Editing a minibinder against a bacterial acyl-CoA thioesterase

The target was a bacterial acyl-CoA thioesterase: MRETPVTVAAEEGWYETGRGVVVPWKCDHFGHMNVRFYAEAFDDASFHIWSAIGVPILEMEEKLGLIGVVASLKIDFLQEMRVGQLWVVESAIVRVGTKSFTYRERMRDTHSGVVHATADLVEVFFDKVERRAAPIPDDVRALLEAKLAAGA

The starting minibinder was: SVLATLEMSFDGDFDDLDDDSTLTIKVTYKNGESIEAEYKNIEYPDKSFSYLLRFLDQFDVSPRS

Predicted complex (target, then binder):
Amino acid sequence: MRETPVTVAAEEGWYETGRGVVVPWKCDHFGHMNVRFYAEAFDDASFHIWSAIGVPILEMEEKLGLIGVVASLKIDFLQEMRVGQLWVVESAIVRVGTKSFTYRERMRDTHSGVVHATADLVEVFFDKVERRAAPIPDDVRALLEAKLAAGA
Amino acid sequence: SVLATLEMSFDGDFDDLDDDSTLTIKVTYKNGESIEAEYKNIEYPDKSFSYLLRFLDQFDVSPRS
Repeated sequence: MRETPVTVAAEEGWYETGRGVVVPWKCDHFGHMNVRFYAEAFDDASFHIWSAIGVPILEMEEKLGLIGVVASLKIDFLQEMRVGQLWVVESAIVRVGTKSFTYRERMRDTHSGVVHATADLVEVFFDKVERRAAPIPDDVRALLEAKLAAGA
Repeated sequence: SVLATLEMSFDGDFDDLDDDSTLTIKVTYKNGESIEAEYKNIEYPDKSFSYLLRFLDQFDVSPRS
């Protein structure tokens, strides 16, 4: 019996950041999920990655006026998703810069383990008051660096 | 292989958002066809996904072209 586990591997720096099902009203006439909902799932997952790394994002915004903003996004669509498929999104931090960080996300069918889409995102720390990029706070940087995925 | 690629990027200067800035969104299919949009002078940075989702809502498209 081959093992094809669906894993959330904290040791590898990947975290489960979303889960759902392909429902009929999110699909085209052929029963394939619209690209819009892949993008929505990856965006939602980007908020969950903050919780996974232990950053108190609401406190950061309230006390420092800092938010994370997506400067770029690339999604590669590898296979269609069909009505009834169950999916999980996994996310990993792969680079920490001075004012930005890069993370990857992947949407996996929970039954087959097949990756149906991948995303690369660059997120910038942005000061809402000064309306410009700001350096990552030292304590946030330490959390991001501690969670870097293996092989990053 | 890749069925389609979606790319969104902001070309503005995050250190000085008083400059003209452009958000570009493009979906390229395996057959080379694409859909795309360009938005200028947007309220970046916290609204780029709103522009992306509104752009994608104009199309009833899946990754297969």

All structures and binding outcomes described here were computed predictions, and none was measured in an experiment.

Step 1 changed binder leucine 6 to lysine, leucine 17 to valine, aspartate 60 to asparagine and serine 62 to arginine. Predicted binding was greatly reduced, so the starting design remained the parent, the design on which further edits were made. The variant could not be placed reliably, leaving its contacts unknown. Binder Leu6 had rested against target Leu73, Ile75 and Phe77, a hydrophobic patch where a charge was plausibly costly.

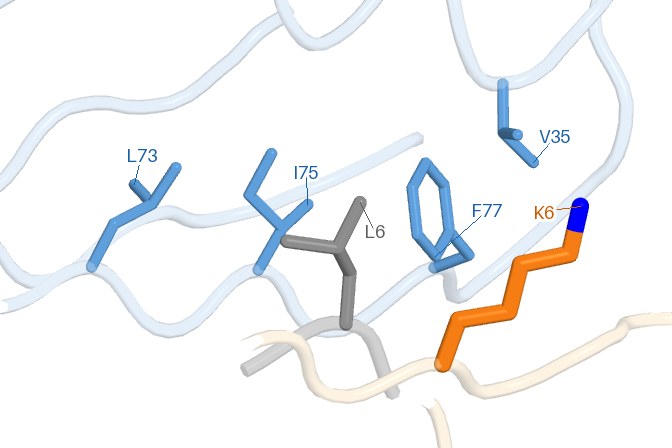
Leucine 6 to lysine, overlaid on the parent's pose near target Leu73, Ile75 and Phe77, with the old side chain gray, the new orange and target residues blue. Each close-up shows one of several predicted models, with close polar atoms joined by dashes; the text follows the consensus of the predictions, so the two can differ.

Step 2 changed leucine 3 to phenylalanine, methionine 8 to alanine, and phenylalanines 10 and 49 to tryptophan. The result was a far poorer predicted binder. The edited residues of the binder's first strand kept their backbone hydrogen bonds, but Ala8 lost methionine's packing against target Leu73, and Phe3 traded target Glu80 for Val35. Binder Val61 also lost its hydrogen bonds to target Asn34 and Val35.

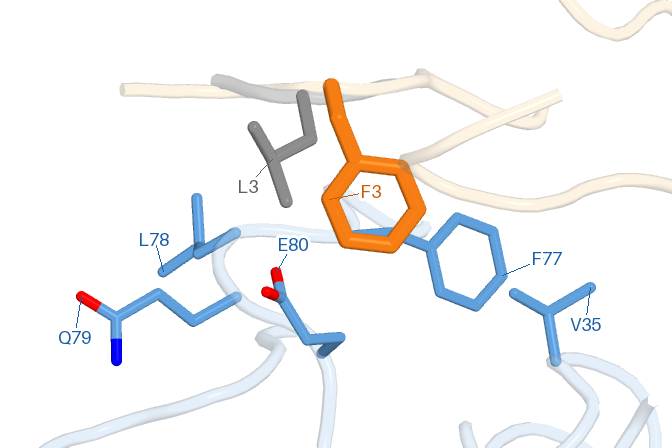
Leucine 3 to phenylalanine, with target Val35, Phe77 and Glu80.

In step 3, serine 9 to leucine and phenylalanine 49 to leucine left predicted binding essentially unchanged, and the parent was kept. Binder Leu9 gained contact with target Ser72, while Leu49, on the binder's helix, held target Asp43 and Val70 but no longer reached Leu73. Small gains and losses may have balanced.

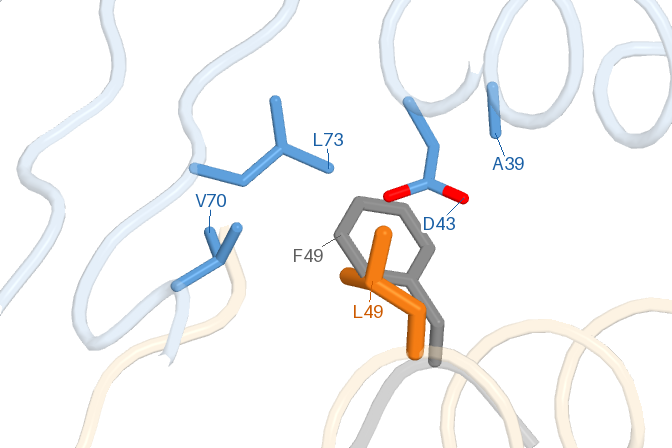
Phenylalanine 49 to leucine, with target Asp43, Val70 and Leu73.

Step 4, aspartate 15 to tyrosine with arginine 64 to leucine, was expected to hurt. These binder loop residues had formed salt bridges with target Lys99 and Glu80, respectively. Their neutral replacements still touched those partners, suggesting that packing did not make up for the lost charge pairing here.

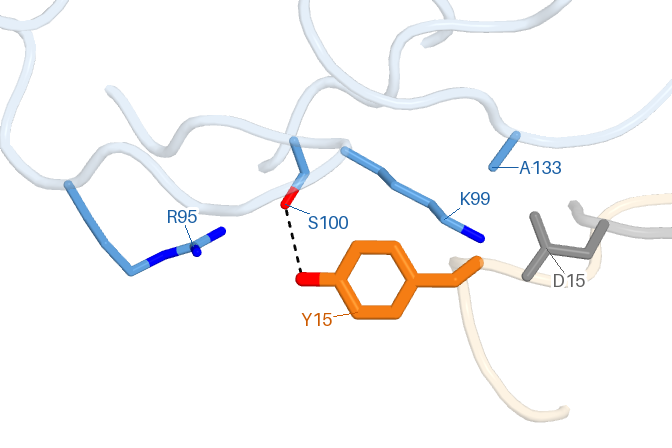
Aspartate 15 to tyrosine near target Lys99, with the parent overlaid on the new pose.

Step 5 changed serine 9 to alanine and tyrosine 44 to glutamate. Predicted binding improved, and this design became the parent. Binder Ala9 settled against target Ser72, which serine had only grazed. Binder Glu44, like the tyrosine, hardly met target Arg131, though its negative charge may have suited that neighbor. Elsewhere, binder Glu7 gained target Lys74, and binder Phe49 shifted from target Val70 to Ala39 and Glu40. Neither edit could be credited alone.

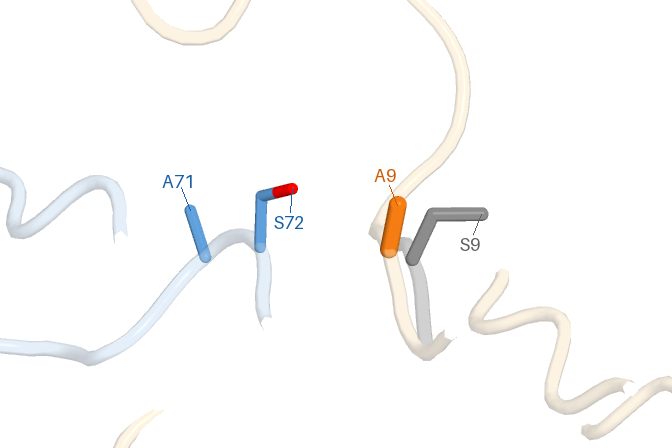
Serine 9 to alanine, with target Ala71 and Ser72.

Step 6 changed glutamate 44 to proline and serine 48 to arginine, giving a poorer predicted binder. New contacts did form: binder Pro44 met target Val69 and Phe126, and binder Arg48 made a salt bridge with target Glu123. However, binder Asp19 and Glu43 lost their backbone hydrogen bonds to target Arg131, so the gains may have come with disturbed loops.

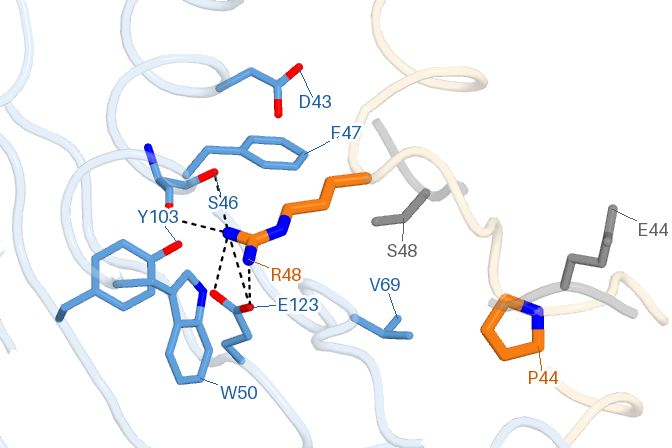
Serine 48 to arginine and glutamate 44 to proline near target Val69 and Glu123, with the parent overlaid.

Step 7 combined aspartate 19 to phenylalanine, glutamate 44 to leucine, proline 45 to glycine and leucine 53 to lysine. Predicted binding was reduced. Binder Phe19 and Leu44 reached target Phe126, but position 19 gave up its salt bridge and backbone bond to target Arg131. Binder Gly45 lost proline's contact with target Phe126, and binder Lys53 left target Arg36, perhaps through charge repulsion.

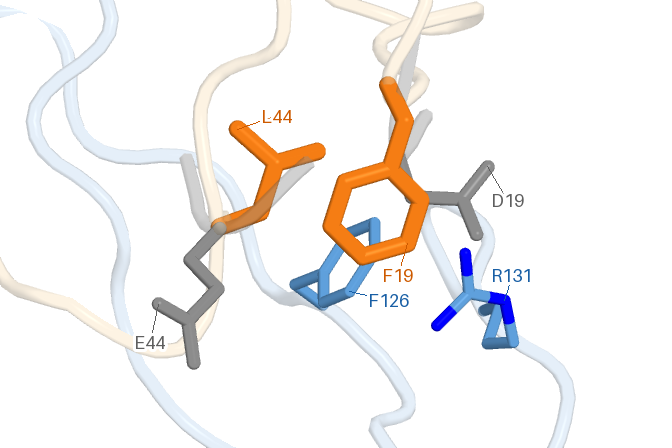
Aspartate 19 to phenylalanine and glutamate 44 to leucine, with target Phe126 and Arg131.

With leucine 3 to alanine and alanine 9 to isoleucine, step 8 was expected to give a weaker binder. Binder Ala3 kept the backbone bond to target Phe77 but lost leucine's packing along Phe77 to Glu80, probably because a methyl group was too short. Binder Ile9, despite its bulk, only brushed target Ser72.

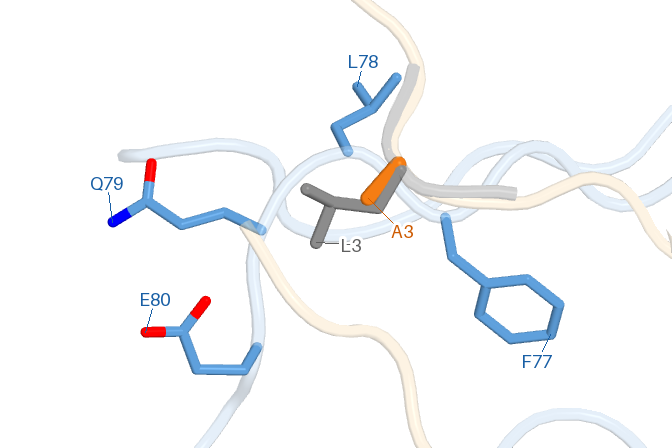
Leucine 3 to alanine, with target Phe77 to Glu80.

Step 9 changed phenylalanine 10 to tryptophan and aspartate 19 to glutamate, a pair expected to hurt. Binder Trp10 gained a hydrogen bond to the backbone of target Val70 as binder Ser48 lost its own. Binder Glu19 retained the salt bridge to target Arg131 without the backbone bond, hinting that side-chain length mattered as well as charge.

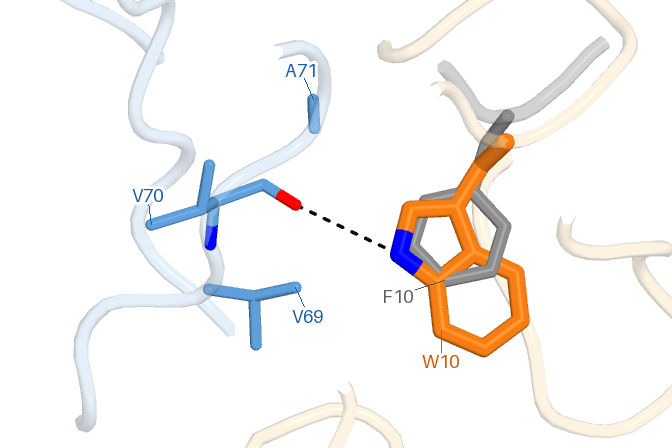
Phenylalanine 10 to tryptophan, with target Val69, Val70 and Ala71.

Step 10 changed leucine 3 to phenylalanine, aspartate 15 to glutamine, aspartate 18 to glutamate and glutamate 44 to threonine. Predicted binding fell. Binder Phe3 again exchanged target Glu80 for Val35, binder Glu18 loosened from target Arg132, and binder Thr44 made no lasting contact. Binder Gln15 preserved the contacts with target Lys99, but removing negative charge near these basic residues may have contributed.

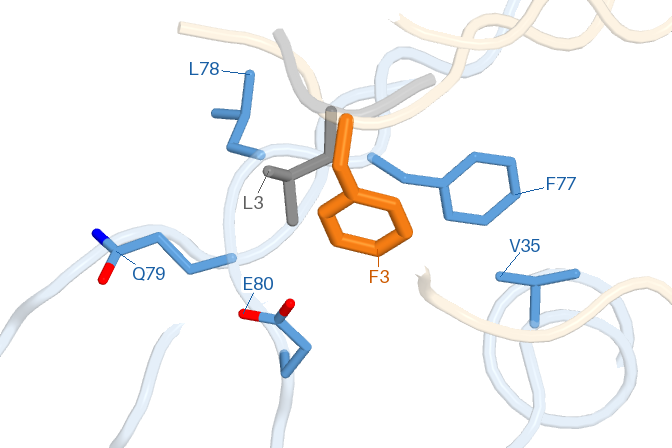
Leucine 3 to phenylalanine, with target Val35 and Phe77 to Glu80.

In step 11, phenylalanine 10 to valine and proline 45 to lysine produced a poorer predicted binder. Binder Val10 maintained the contacts with target Ala71. Binder Lys45 left target Phe126 for Gly68 and a salt bridge with Glu123, while binder Leu6 and Phe14 lost packing against target Ile75 and Val124, respectively. The hydrophobic losses possibly outweighed the new charge pair.

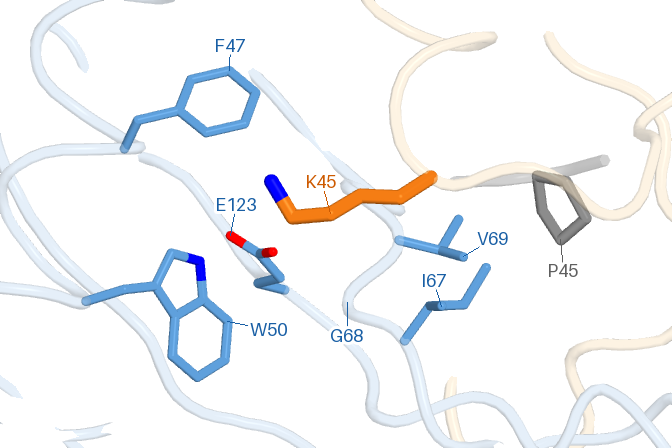
Proline 45 to lysine near target Gly68 and Glu123, with the parent overlaid.

Step 12 changed leucines 3 and 6 to tyrosine, phenylalanine 10 to valine and aspartate 19 to proline. The variant was expected to be a much weaker binder. Binder Tyr3 lost target Glu80, and the side chain of binder Tyr6 met target Val35 in place of Ile75. Binder Pro19, having neither a charge nor an amide hydrogen, lost both the salt bridge and the backbone bond to target Arg131.

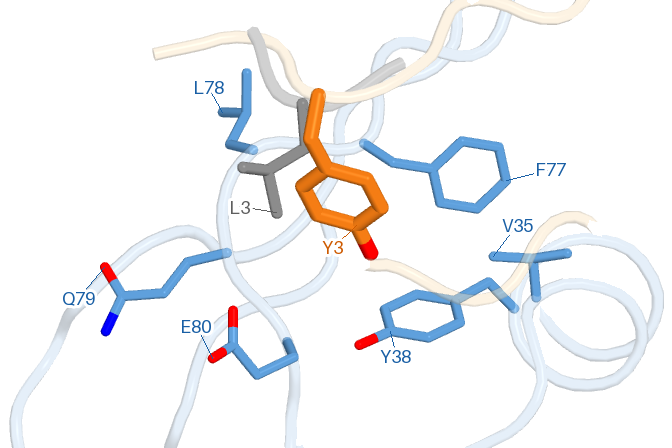
Leucine 3 to tyrosine, with target Phe77 to Glu80.

Step 13 combined leucine 6 to methionine, serine 48 to lysine, phenylalanine 49 to tyrosine and proline 63 to isoleucine. Together they were expected to hurt. Binder Met6 shifted its packing from target Ile75 to Val35, binder Lys48 lacked serine's hydrogen bond to target Val70, and binder Tyr49 lost target Ala39 and Glu40. Binder Ile63 added target Tyr38, apparently too little to compensate.

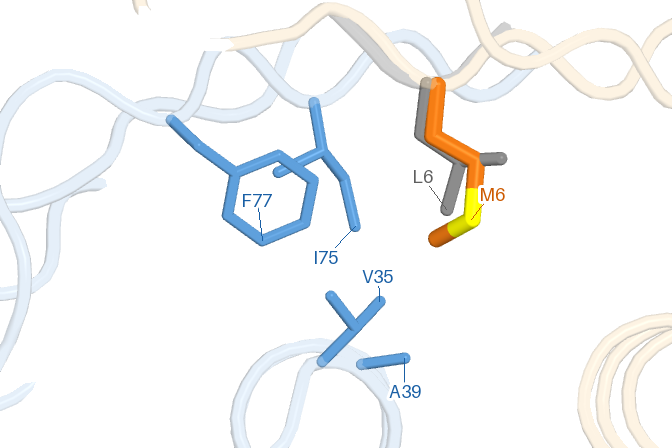
Leucine 6 to methionine, with target Val35, Ile75 and Phe77.

Step 14, leucine 3 to phenylalanine with phenylalanine 10 to leucine, reduced predicted binding. Both positions kept their partners, and binder Phe3 added target Val35, so local contacts did not explain the result. Binder Glu7 and Ala9 lost target Lys74 and Ser72, which might reflect a subtly displaced strand.

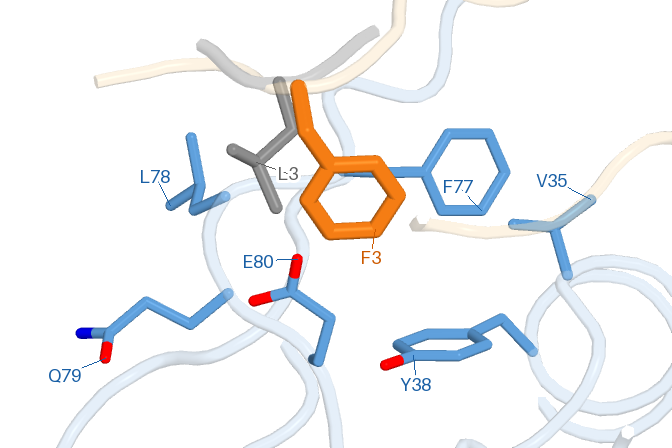
Leucine 3 to phenylalanine, with target Val35, Tyr38 and Phe77.

Step 15 changed threonine 5 to serine and leucine 56 to isoleucine. Predicted binding was about the same, and the parent stayed. Binder Ser5 kept the hydrogen bond to target Asp76 but, lacking threonine's methyl, no longer touched Lys74. Binder Ile56 lay against target Val35 and Arg36 just as leucine had.

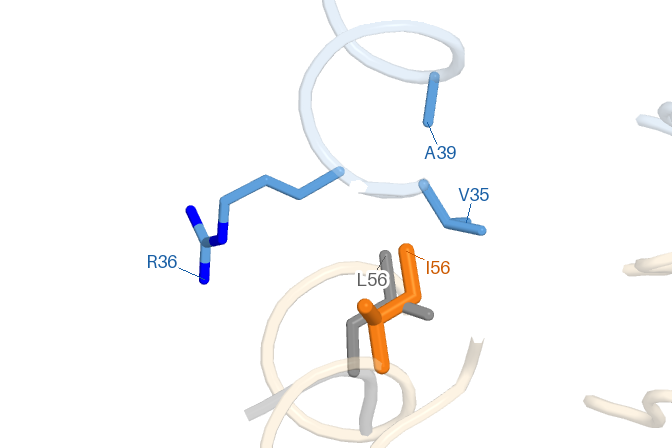
Leucine 56 to isoleucine, with target Val35, Arg36 and Ala39.

Step 16 changed valine 2 to arginine, leucine 3 to histidine, aspartate 15 to tyrosine and aspartate 18 to tryptophan. A weaker binder was expected. Binder Arg2 gained a salt bridge with target Asp76, and binder Trp18 moved from target Arg132 to Phe126 and Arg131. Those contacts may have been outweighed as binder His3 kept side-chain packing only with target Leu78 and binder Tyr15 left target Lys99 for Val124.

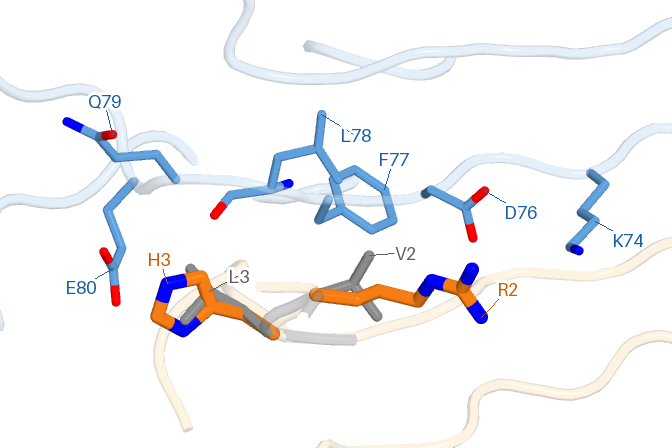
Leucine 3 to histidine and valine 2 to arginine, with target Asp76, Phe77 and Leu78.

Step 17 changed phenylalanine 14 to proline, leucine 56 to isoleucine, proline 63 to leucine and arginine 64 to tyrosine. This was a better predicted binder and became the parent. Binder Leu63 kept target Val35 and Phe77 and added Glu80. Binder Tyr64 leaned on that glutamate and hydrogen bonded to it, whereas the parent's arginine had scarcely reached it. The smaller binder Pro14 held target Ala71 and Val122 but released Ser72 and Val124, and may have stiffened its loop. A better seated tail was a plausible source of the gain, though no edit was isolated.

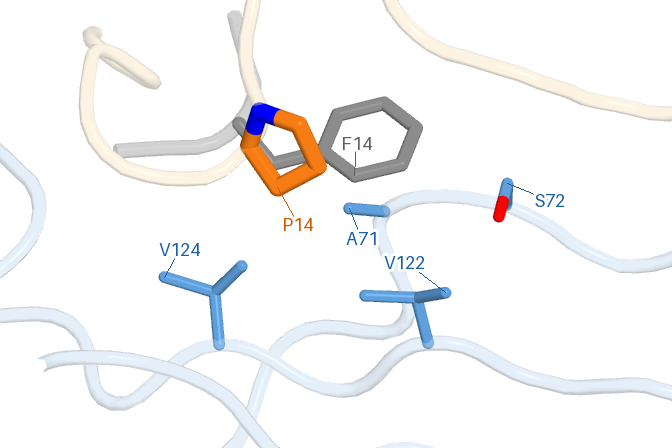
Phenylalanine 14 to proline, with target Ala71, Ser72, Val122 and Val124.

Step 18, alanine 4 to lysine with threonine 5 to serine, was expected to hurt and was not kept. Binder Lys4 added packing against target Phe77, and binder Ser5 again lost target Lys74. Meanwhile binder Tyr64 came away from target Glu80, and the side chain of binder Leu6 from target Ile75. Since Ser5 had seemed tolerated in step 15, the lysine or the combination was the likelier cause.

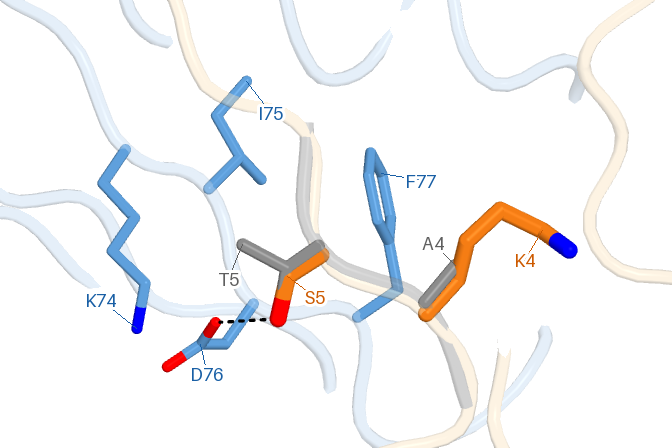
Threonine 5 to serine and alanine 4 to lysine, with target Lys74 to Phe77.

The best design came from step 17 and was a better predicted binder than the start, with a confidently modelled interface. It carried Ala9 and Glu44 from step 5, plus Pro14, Ile56, Leu63 and Tyr64: SVLATLEMAFDGDPDDLDDDSTLTIKVTYKNGESIEAEYKNIEEPDKSFSYLLRFIDQFDVSLYS

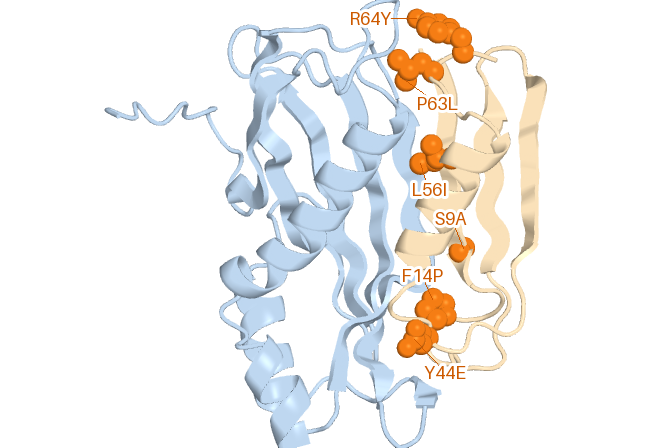
The final complex, with the target pale blue, the binder pale orange and side chains that differ from the start as orange spheres.

The predictions favored a binder strand, residues 3 to 10, paired through its backbone with target Ala71 to Phe77. It carried aliphatic Leu3 and Leu6, hydrophobic Met8 and Phe10, a small residue at 4 and a hydroxyl at 5 for target Asp76. On the binder's helix, they favored hydrophobic side chains at 49, 53 and 56 against the target helix spanning Val35 to Asp43, with binder Asp57 pairing with target Arg36. In the binder's loops, they favored acidic residues at 15, 18, 19 and 44 near target Lys99, Arg131 and Arg132, and compact nonpolar ones at 14, 17 and 45 over target Val69, Val122, Val124 and Phe126. The favored tail had Leu63 against target Val35 and Phe77, and Tyr64 hydrogen bonded to target Glu80.

The predictions argued against replacing binder Leu3, Leu6, Phe10 or Pro45, removing the loop acids, or placing long basic side chains at 48. New salt bridges to target Glu123 or Asp76 did not rescue designs that lost established contacts. Because every step combined edits, these preferences were inferred from patterns across variants.